Scientist: The target is a bacterial Bro-N domain-containing protein.

Target sequence: MNALKIFNHATFGNVRAVDRGGQPWFVAKDVCDCLDIRTNDAANSLDEDEKGYESIVSLGGAQQTLIISEPGLYSLILRSRKPDAKAFKRWLVHEVPRPEAGSAGPTAGRRCRSPCLQELDG

Starting binder: MSEREKELEEFKKALQENLEEGRKLVEEKLKNAKSDEEKRSLIVMYRIMQLIGALMYLKAKMKGLSSEEIKEFAESFKEQLKKDFQ

Predicted complex (target, then binder):
Amino acid sequence: MNALKIFNHATFGNVRAVDRGGQPWFVAKDVCDCLDIRTNDAANSLDEDEKGYESIVSLGGAQQTLIISEPGLYSLILRSRKPDAKAFKRWLVHEVPRPEAGSAGPTAGRRCRSPCLQELDG
Amino acid sequence: MSEREKELEEFKKALQENLEEGRKLVEEKLKNAKSDEEKRSLIVMYRIMQLIGALMYLKAKMKGLSSEEIKEFAESFKEQLKKDFQ
């Protein structure tokens, strides 16, 4: 079973995430609650490689729970609030620090670590 | 600059500072990591926190959350980064 990360906050709510195949995936309901969109609408708008299911334990036992990939998260944000999506992408790509030891090469991690985010700017 | 815009800019900067401190902690753990799997796990966990921070910044902007709520979140986020990577 993949490691489950839970960030929980009384006012901002919770966000559950899993490491799936070395990539971050998020519980779709938690993201949709943050964005004020319906989970079913989000699921219908995402490509098959942007969504999936993961067994997540809840009060009712383990449940097959819809999860979304990092590209899926960007897709939902771009749909929900266009001006905010551009600022979100710019901050995430250019202003959020990244560990250099995790890059493919010592110098490659600056602007090009997330090429797909830069392509979303168009 | 309106008071609201100032509050949101301060929130963004607090999140950025928290993530920069988290990056330093992660880099120290990466130096001491014993396997590629451990390194990958650290990188993914830190990426998750980056994305949560960005998502919550967006939520604060969308919902008009108060200065007090924003500051409390930034402190909680800081503590979670320390818990995850210290």

Colleague: Every structure and binding outcome here is predicted rather than measured.

Scientist: The first round gives the binder methionine in place of Glu20, lysine in place of Glu72 and tyrosine in place of Phe77. On the target, the originals respectively touch Pro97, graze His9 and touch Phe7. What happens?

Colleague: The modelled interaction gets weaker than that of the parent, meaning the best design so far. All three keep their partners, but binder Arg23 and Glu27 slip off target Pro97 and Pro99, which may account for it.

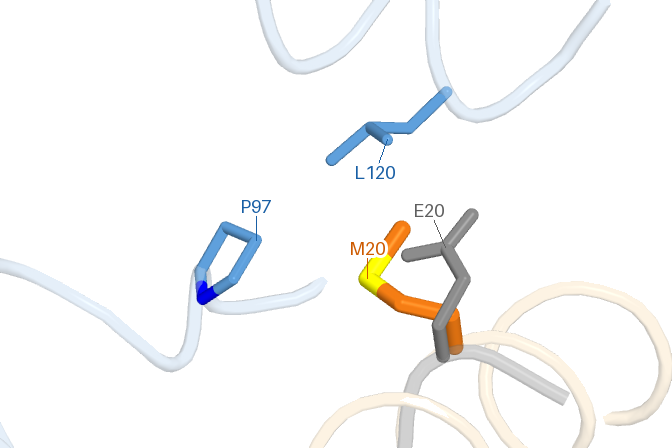
Methionine in place of binder Glu20 near target Pro97, with the old side chain gray, the new one orange and target residues blue. In every panel, a dashed line is a polar contact in that particular model; the text goes by what most predictions agree on, which may be fewer bonds.

Scientist: What about leucine in place of Phe11, isoleucine in place of Val44 and lysine in place of Ala60? Phe11 and Ala60 meet target Phe12, while Val44 rests on target Asp19, Gly22 and Pro24.

Colleague: That is predicted to be severely damaging. No reliable binding arrangement emerges, so there are no contacts to show which swap is responsible.

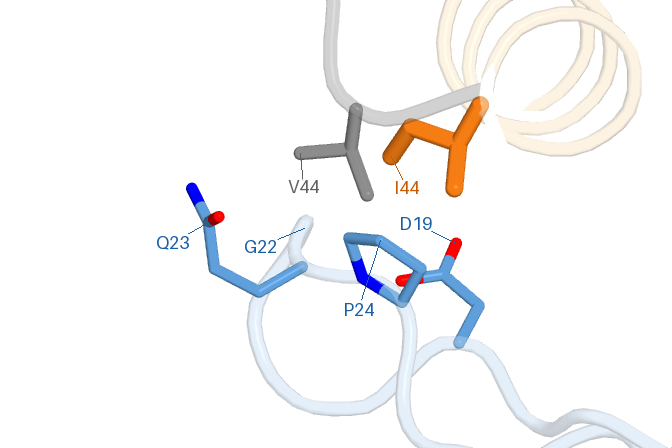
Isoleucine in place of binder Val44, with target Asp19, Gly22, Gln23 and Pro24.

Scientist: Next come histidine in place of Phe11, aspartate in place of Ala54 and isoleucine in place of Met62. On the target, Phe11 touches Phe12, Ala54 meets Phe88 and Trp91, and Met62 reaches Leu35 and Arg81.

Colleague: The modelled interaction gets much weaker. His11 has no stable partner, and Ile62 touches target Leu35 and Lys82. Asp54 stays against the two aromatic rings, where burying a charge is probably costly.

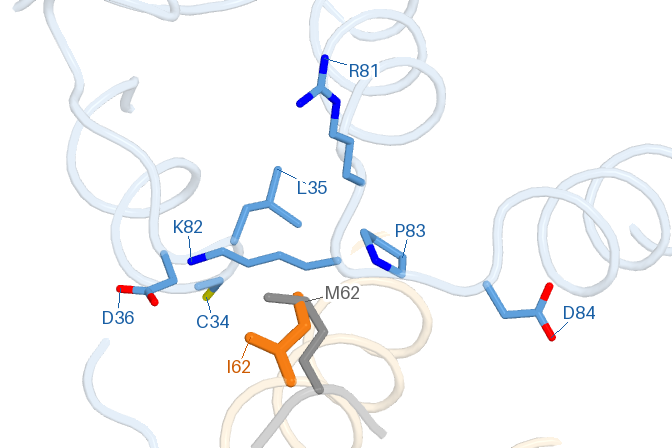
Isoleucine in place of binder Met62, near target Leu35, Arg81 and Lys82.

Scientist: And isoleucine in place of Leu19, tyrosine in place of Ile48 and leucine in place of Gln50? Leu19 covers target Val96 and Pro97, Ile48 sits on target Ala17 and Pro24, and Gln50 touches Val96 and hydrogen-bonds to Pro97's backbone.

Colleague: These are predicted to be very damaging, leaving no trustworthy complex. Tyrosine may be too bulky there, and leucine's side chain cannot hydrogen-bond, but neither effect is isolated.

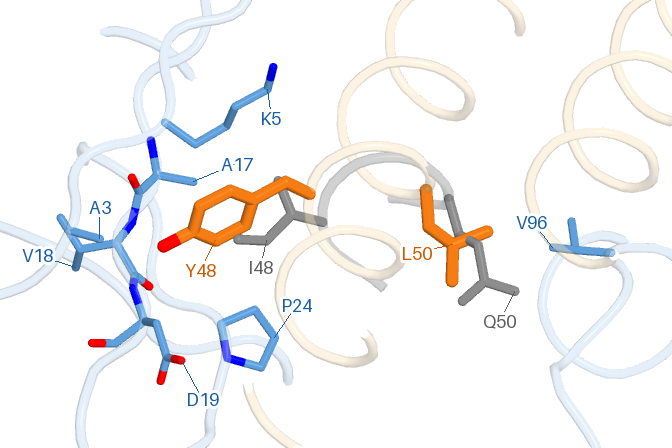
Tyrosine in place of binder Ile48 and leucine in place of Gln50, overlaid on the parent's pose near target Ala17, Pro24 and Val96.

Scientist: Consider tryptophan in place of both Tyr46 and Phe73, with leucine in place of Ile52. On the target, Tyr46 engages Pro97's backbone and Pro99, Ile52 touches Phe7 and Val15, and Phe73 meets Phe7, His9 and Phe12.

Colleague: The set is predicted to be tolerated, without gain, so the parent stays. The binder sits differently, however. Trp46 has no lasting contact, Leu52 meets target Phe88, Trp91 and Leu92, and Trp73 meets target Trp91, Val96 and Pro97. One hydrophobic fit may be replacing another.

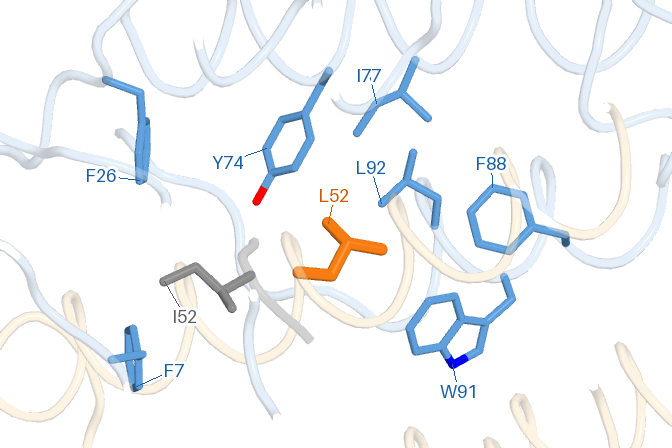
Leucine in place of binder Ile52, with target Phe7, Phe88, Trp91 and Leu92.

Scientist: How about leucine in place of Tyr57, which lies against target Trp91, and tyrosine in place of Gln80, which touches target Lys5 and Phe7?

Colleague: The pair is predicted to be damaging. Leu57 only brushes Trp91, and Tyr80 keeps just Phe7. Binder Gln16 also leaves Trp91, so poorer coverage of that ring is a plausible cause.

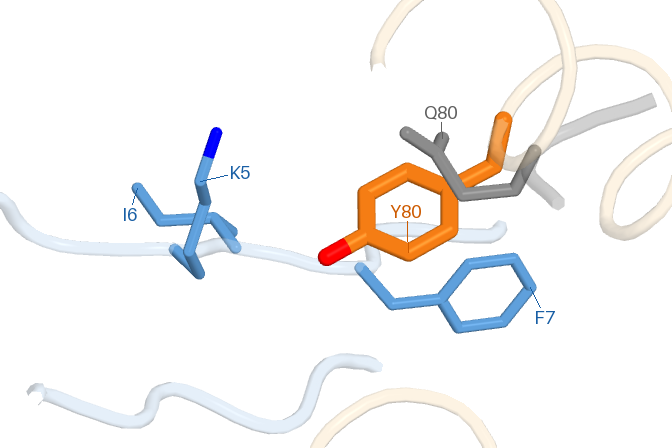
Tyrosine in place of binder Gln80, beside target Lys5, Ile6 and Phe7.

Scientist: This round has alanine in place of Leu19, valine in place of Leu30 and glutamine in place of Lys63. Their target partners are Val96 and Pro97 for Leu19, Ala101 for Leu30 and, faintly, Asp36 for Lys63.

Colleague: The modelled interaction gets far weaker. Val30 keeps Ala101 and Gln63 grazes target Phe12, but Ala19 loses Val96. Packing on target Phe12, Ile77 and Trp91 also thins elsewhere. Alanine may be too small to seat the binder's first helix.

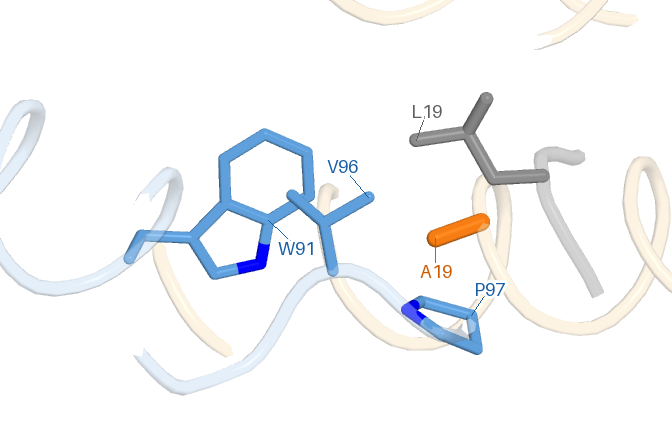
Alanine in place of binder Leu19, near target Trp91, Val96 and Pro97.

Scientist: What of glutamine in place of Leu55 and alanine in place of Glu72? Leu55, in the middle helix, presses on target Cys34 and Leu35, while Glu72 skims target His9.

Colleague: They are predicted to be heavily damaging, and the binder finds no convincing placement. A polar amide in Leu55's greasy site is the likelier culprit, though the swaps come together.

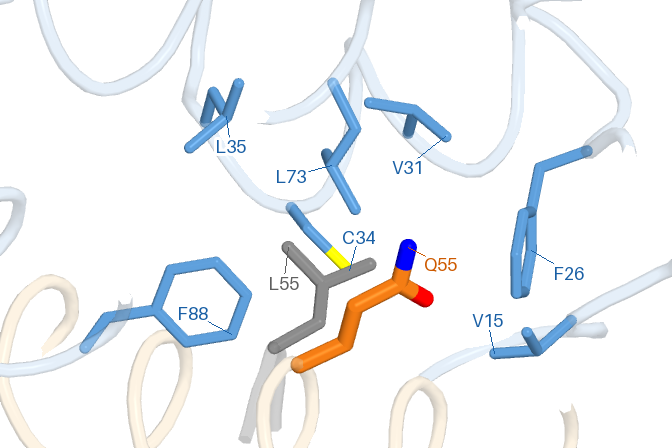
Glutamine in place of binder Leu55, among target Val31, Cys34, Leu35 and Leu73.

Scientist: Now take arginine in place of Met62, which touches target Leu35 and Arg81, and alanine in place of Gln80, which touches target Lys5 and Phe7.

Colleague: This is predicted to be advantageous, and it becomes the parent. Arg62 forms a salt bridge with target Asp36 and a hydrogen bond to target Cys34's backbone, which may outweigh its closeness to the positive Arg81. Ala80 retains Phe7, and its share is unclear.

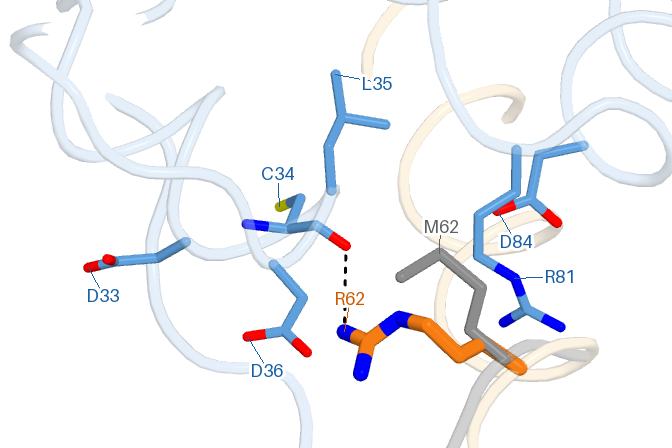
Arginine in place of binder Met62, near target Cys34, Asp36 and Arg81.

Scientist: Then aspartate in place of Ser41, methionine in place of Leu55 and lysine in place of Arg62? On the target, Ser41 grazes Asp19, Leu55 now nestles among Val31, Cys34, Leu35 and Leu73, and Arg62 holds Cys34 and Asp36.

Colleague: The modelled interaction weakens. Asp41 puts a like charge beside Asp19, Met55 shifts toward target Val15 and Phe26, and Lys62 loses both polar links. Positive charge alone may not substitute for arginine's reach and hydrogen bonding.

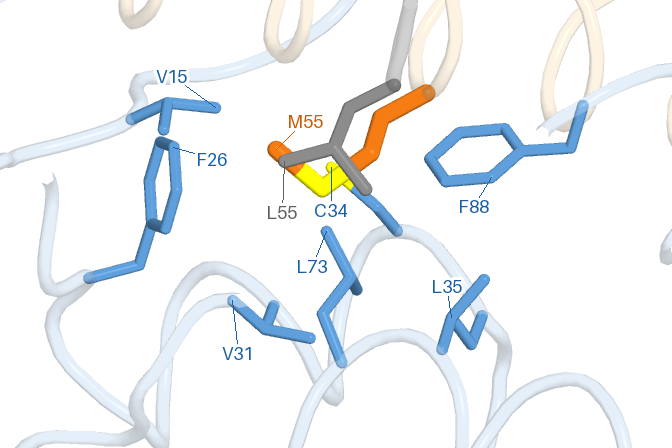
Methionine in place of binder Leu55, among target Val15, Phe26, Leu35 and Leu73.

Scientist: Next are leucine in place of Gln16, glycine in place of Ala54 and arginine in place of Ala80. Gln16 touches target Glu95 and bonds to its backbone, Ala54 meets target Phe88 and Trp91, and Ala80 meets target Phe7.

Colleague: The modelled interaction gets stronger, and all three carry forward. Leu16 spreads over target Trp91, Glu95 and Val96, while Gly54 hardly reaches the rings. Arg80 keeps Phe7 and hydrogen-bonds to target Ile6's backbone. That bond and the broader nonpolar packing could both contribute.

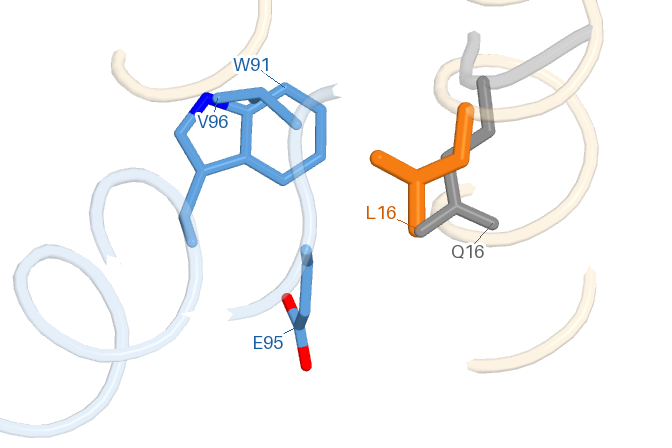
Leucine in place of binder Gln16, with target Trp91, Glu95 and Val96.

Scientist: What about aspartate in place of Met45, isoleucine in place of Leu65 and serine in place of Glu72? On the target, Met45 touches Lys5, the loop residue Leu65 touches Phe12, and Glu72 now leans on His9 and bonds to Thr11.

Colleague: Together they are predicted to be advantageous, giving a new parent. Ser72 hydrogen-bonds to His9, Ile65 keeps Phe12, and Asp45 lies against Lys5, albeit near the negative target Asp19. Binder Phe11 and Met56 regain target Phe12 and Cys34, so the benefit may be distributed.

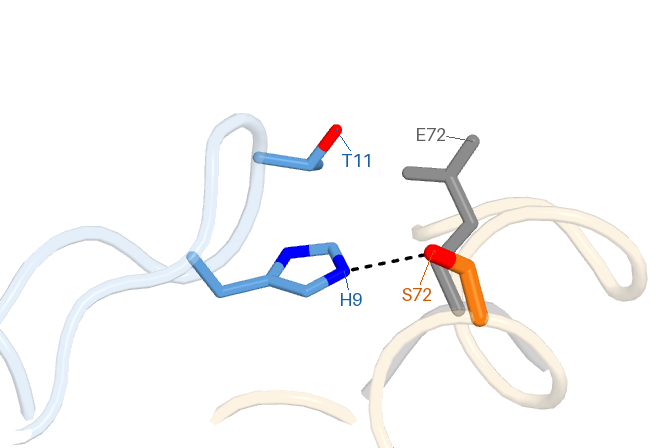
Serine in place of binder Glu72, beside target His9 and Thr11.

Scientist: And methionine in place of Leu16, leucine in place of Tyr46 and glutamine in place of Arg80? Leu16 covers target Trp91, Glu95 and Val96, Tyr46 touches target Pro99, and Arg80 holds target Ile6 and Phe7.

Colleague: That round is predicted to be damaging. Leu46 keeps Pro99, but Met16 loses Val96 and Gln80 lacks the bond to Ile6. This supports the idea that those contacts help the parent.

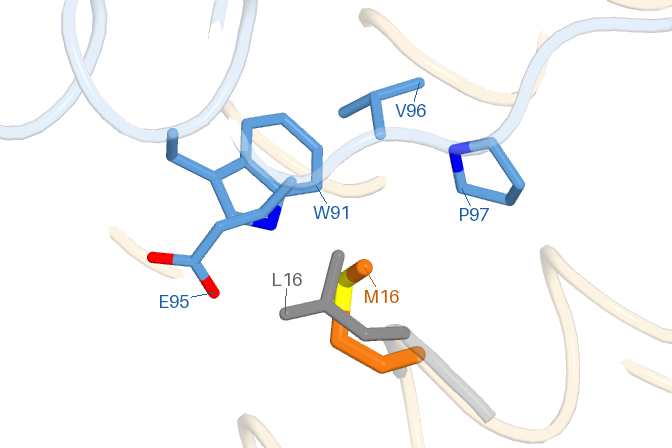
Methionine in place of binder Leu16, near target Trp91, Glu95 and Val96.

Scientist: Consider arginine in place of Lys63, alanine in place of Ser76 and glutamate in place of binder Asp84. Lys63 skims target Asp36, Ser76 skims target Phe7 and His9, and Asp84 pairs with target Lys5.

Colleague: The modelled interaction is about unchanged, so the parent stands. Arg63 meets target Phe12, Ala76 settles on Phe7, and Glu84 keeps the salt bridge. Lost packing by binder Phe11, Met49 and Arg62 may offset the gains.

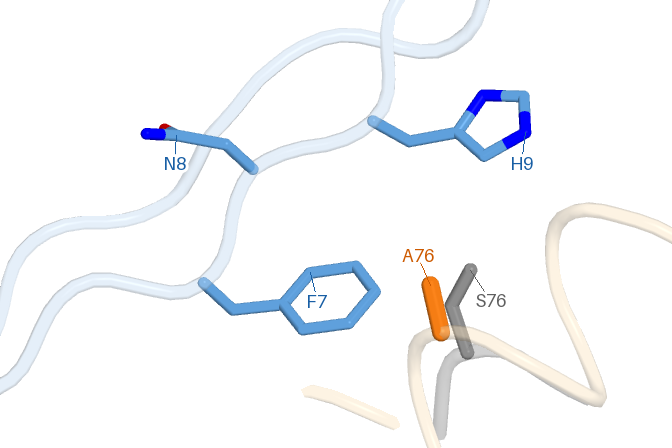
Alanine in place of binder Ser76, beside target Phe7, Asn8 and His9.

Scientist: How do valine in place of Leu15, phenylalanine in place of Ile43 and tyrosine in place of Phe73 fare? The originals touch, respectively, target Trp91, Pro99 and the patch of Phe7, His9 and Phe12.

Colleague: The modelled interaction gets weaker. Those contacts all persist, and Phe43 adds target Ala101, so they don't explain it. The cause may be indirect, as binder Arg62 loses its salt bridge to target Asp36.

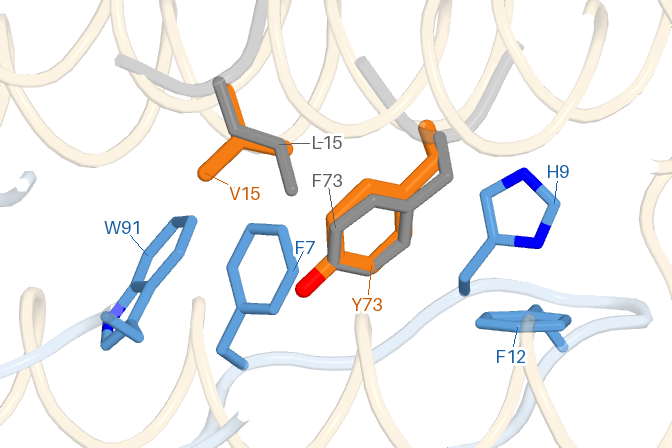
Tyrosine in place of binder Phe73 and valine in place of Leu15, with target Phe7, His9, Phe12 and Trp91.

Scientist: What about isoleucine in place of each of Glu27, Gly53 and Ala60? Glu27 lies along target Pro99, Glu100 and Ala101, bonding to their stretch of backbone. Gly53 grazes target Trp91, and Ala60 touches target Phe12.

Colleague: The trio is predicted to be damaging. Ile27 barely reaches Pro99 and cannot make those hydrogen bonds, a likely cost. Ile60 keeps Phe12, and Ile53 meets Trp91 while binder Leu15 loses it, perhaps through crowding.

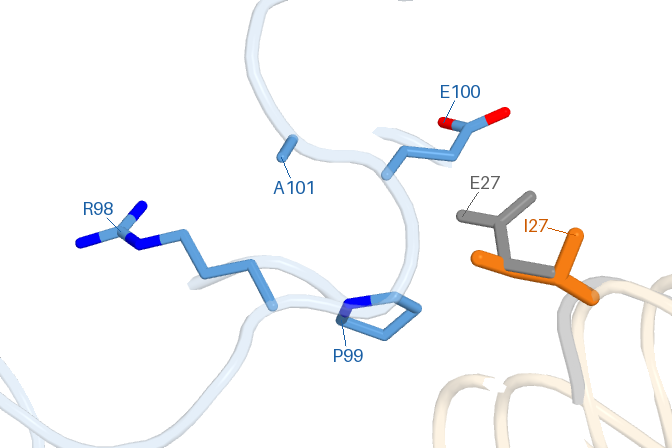
Isoleucine in place of binder Glu27, near target Pro99, Glu100 and Ala101.

Scientist: Take asparagine in place of Phe11, threonine in place of Arg23 and valine in place of Ile52. On the target, Phe11 meets Phe12, Arg23 spans Pro97, Arg98 and Pro99, and Ile52 touches Phe7 and Val15.

Colleague: The modelled interaction becomes much weaker. Val52 keeps its partners, but Asn11 has no dependable contact and Thr23 reaches only Pro99. Binder Lys12 also loses its salt bridge with target Glu95, suggesting a loosened first helix.

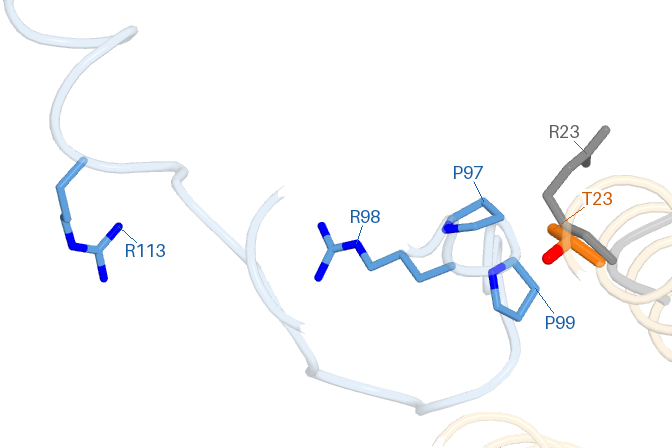
Threonine in place of binder Arg23, beside target Pro97, Arg98 and Pro99.

Scientist: And valine in place of Ile43, which touches target Pro99, with leucine in place of Met49, which touches target Phe7?

Colleague: The pair is predicted to be tolerated but brings no advantage, so the parent remains. Val43 moves to target Gly102, and Leu49 only brushes Phe7. The original contacts seem to be secondary.

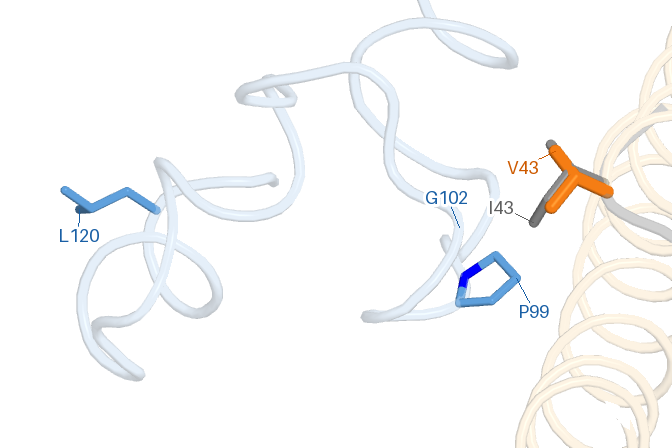
Valine in place of binder Ile43, near target Pro99 and Gly102.

Scientist: Which design comes out best overall?

Colleague: The one carrying Leu16, Asp45, Gly54, Arg62, Ile65, Ser72 and Arg80. Its modelled interaction is far stronger than the starting binder's, and its interface is confidently predicted.

Final binder: MSEREKELEEFKKALLENLEEGRKLVEEKLKNAKSDEEKRSLIVDYRIMQLIGGLMYLKAKRKGISSEEIKSFAESFKERLKKDFQ

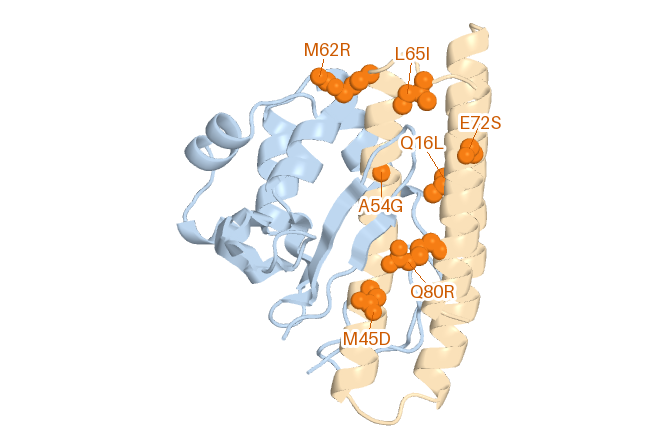
The whole final complex, with the target pale blue, the binder pale orange and side chains that differ from the start as orange spheres.

Scientist: So what does this target want from a binder?

Colleague: The swaps come in groups, so single preferences are inferences. The predictions favor a hydrophobic center: binder Leu15, Leu16 and Leu19 around target Trp91, Ile48, Leu51 and Leu55 along the middle helix, and aromatic Phe11 and Phe73 against target Phe12.

Around it, they favor well-placed polar groups: binder Arg62 pairing with target Asp36, Lys12 with target Glu95 and Ser72 with target His9, while binder Glu27, Gln50 and Arg80 hydrogen-bond to the target's backbone.

They disfavor polar replacements at binder positions 11 and 55, a charge at 54, where small residues fit, and shorter side chains at 19 and 23. Added hydrophobic bulk also looks unfavorable when it costs those backbone hydrogen bonds.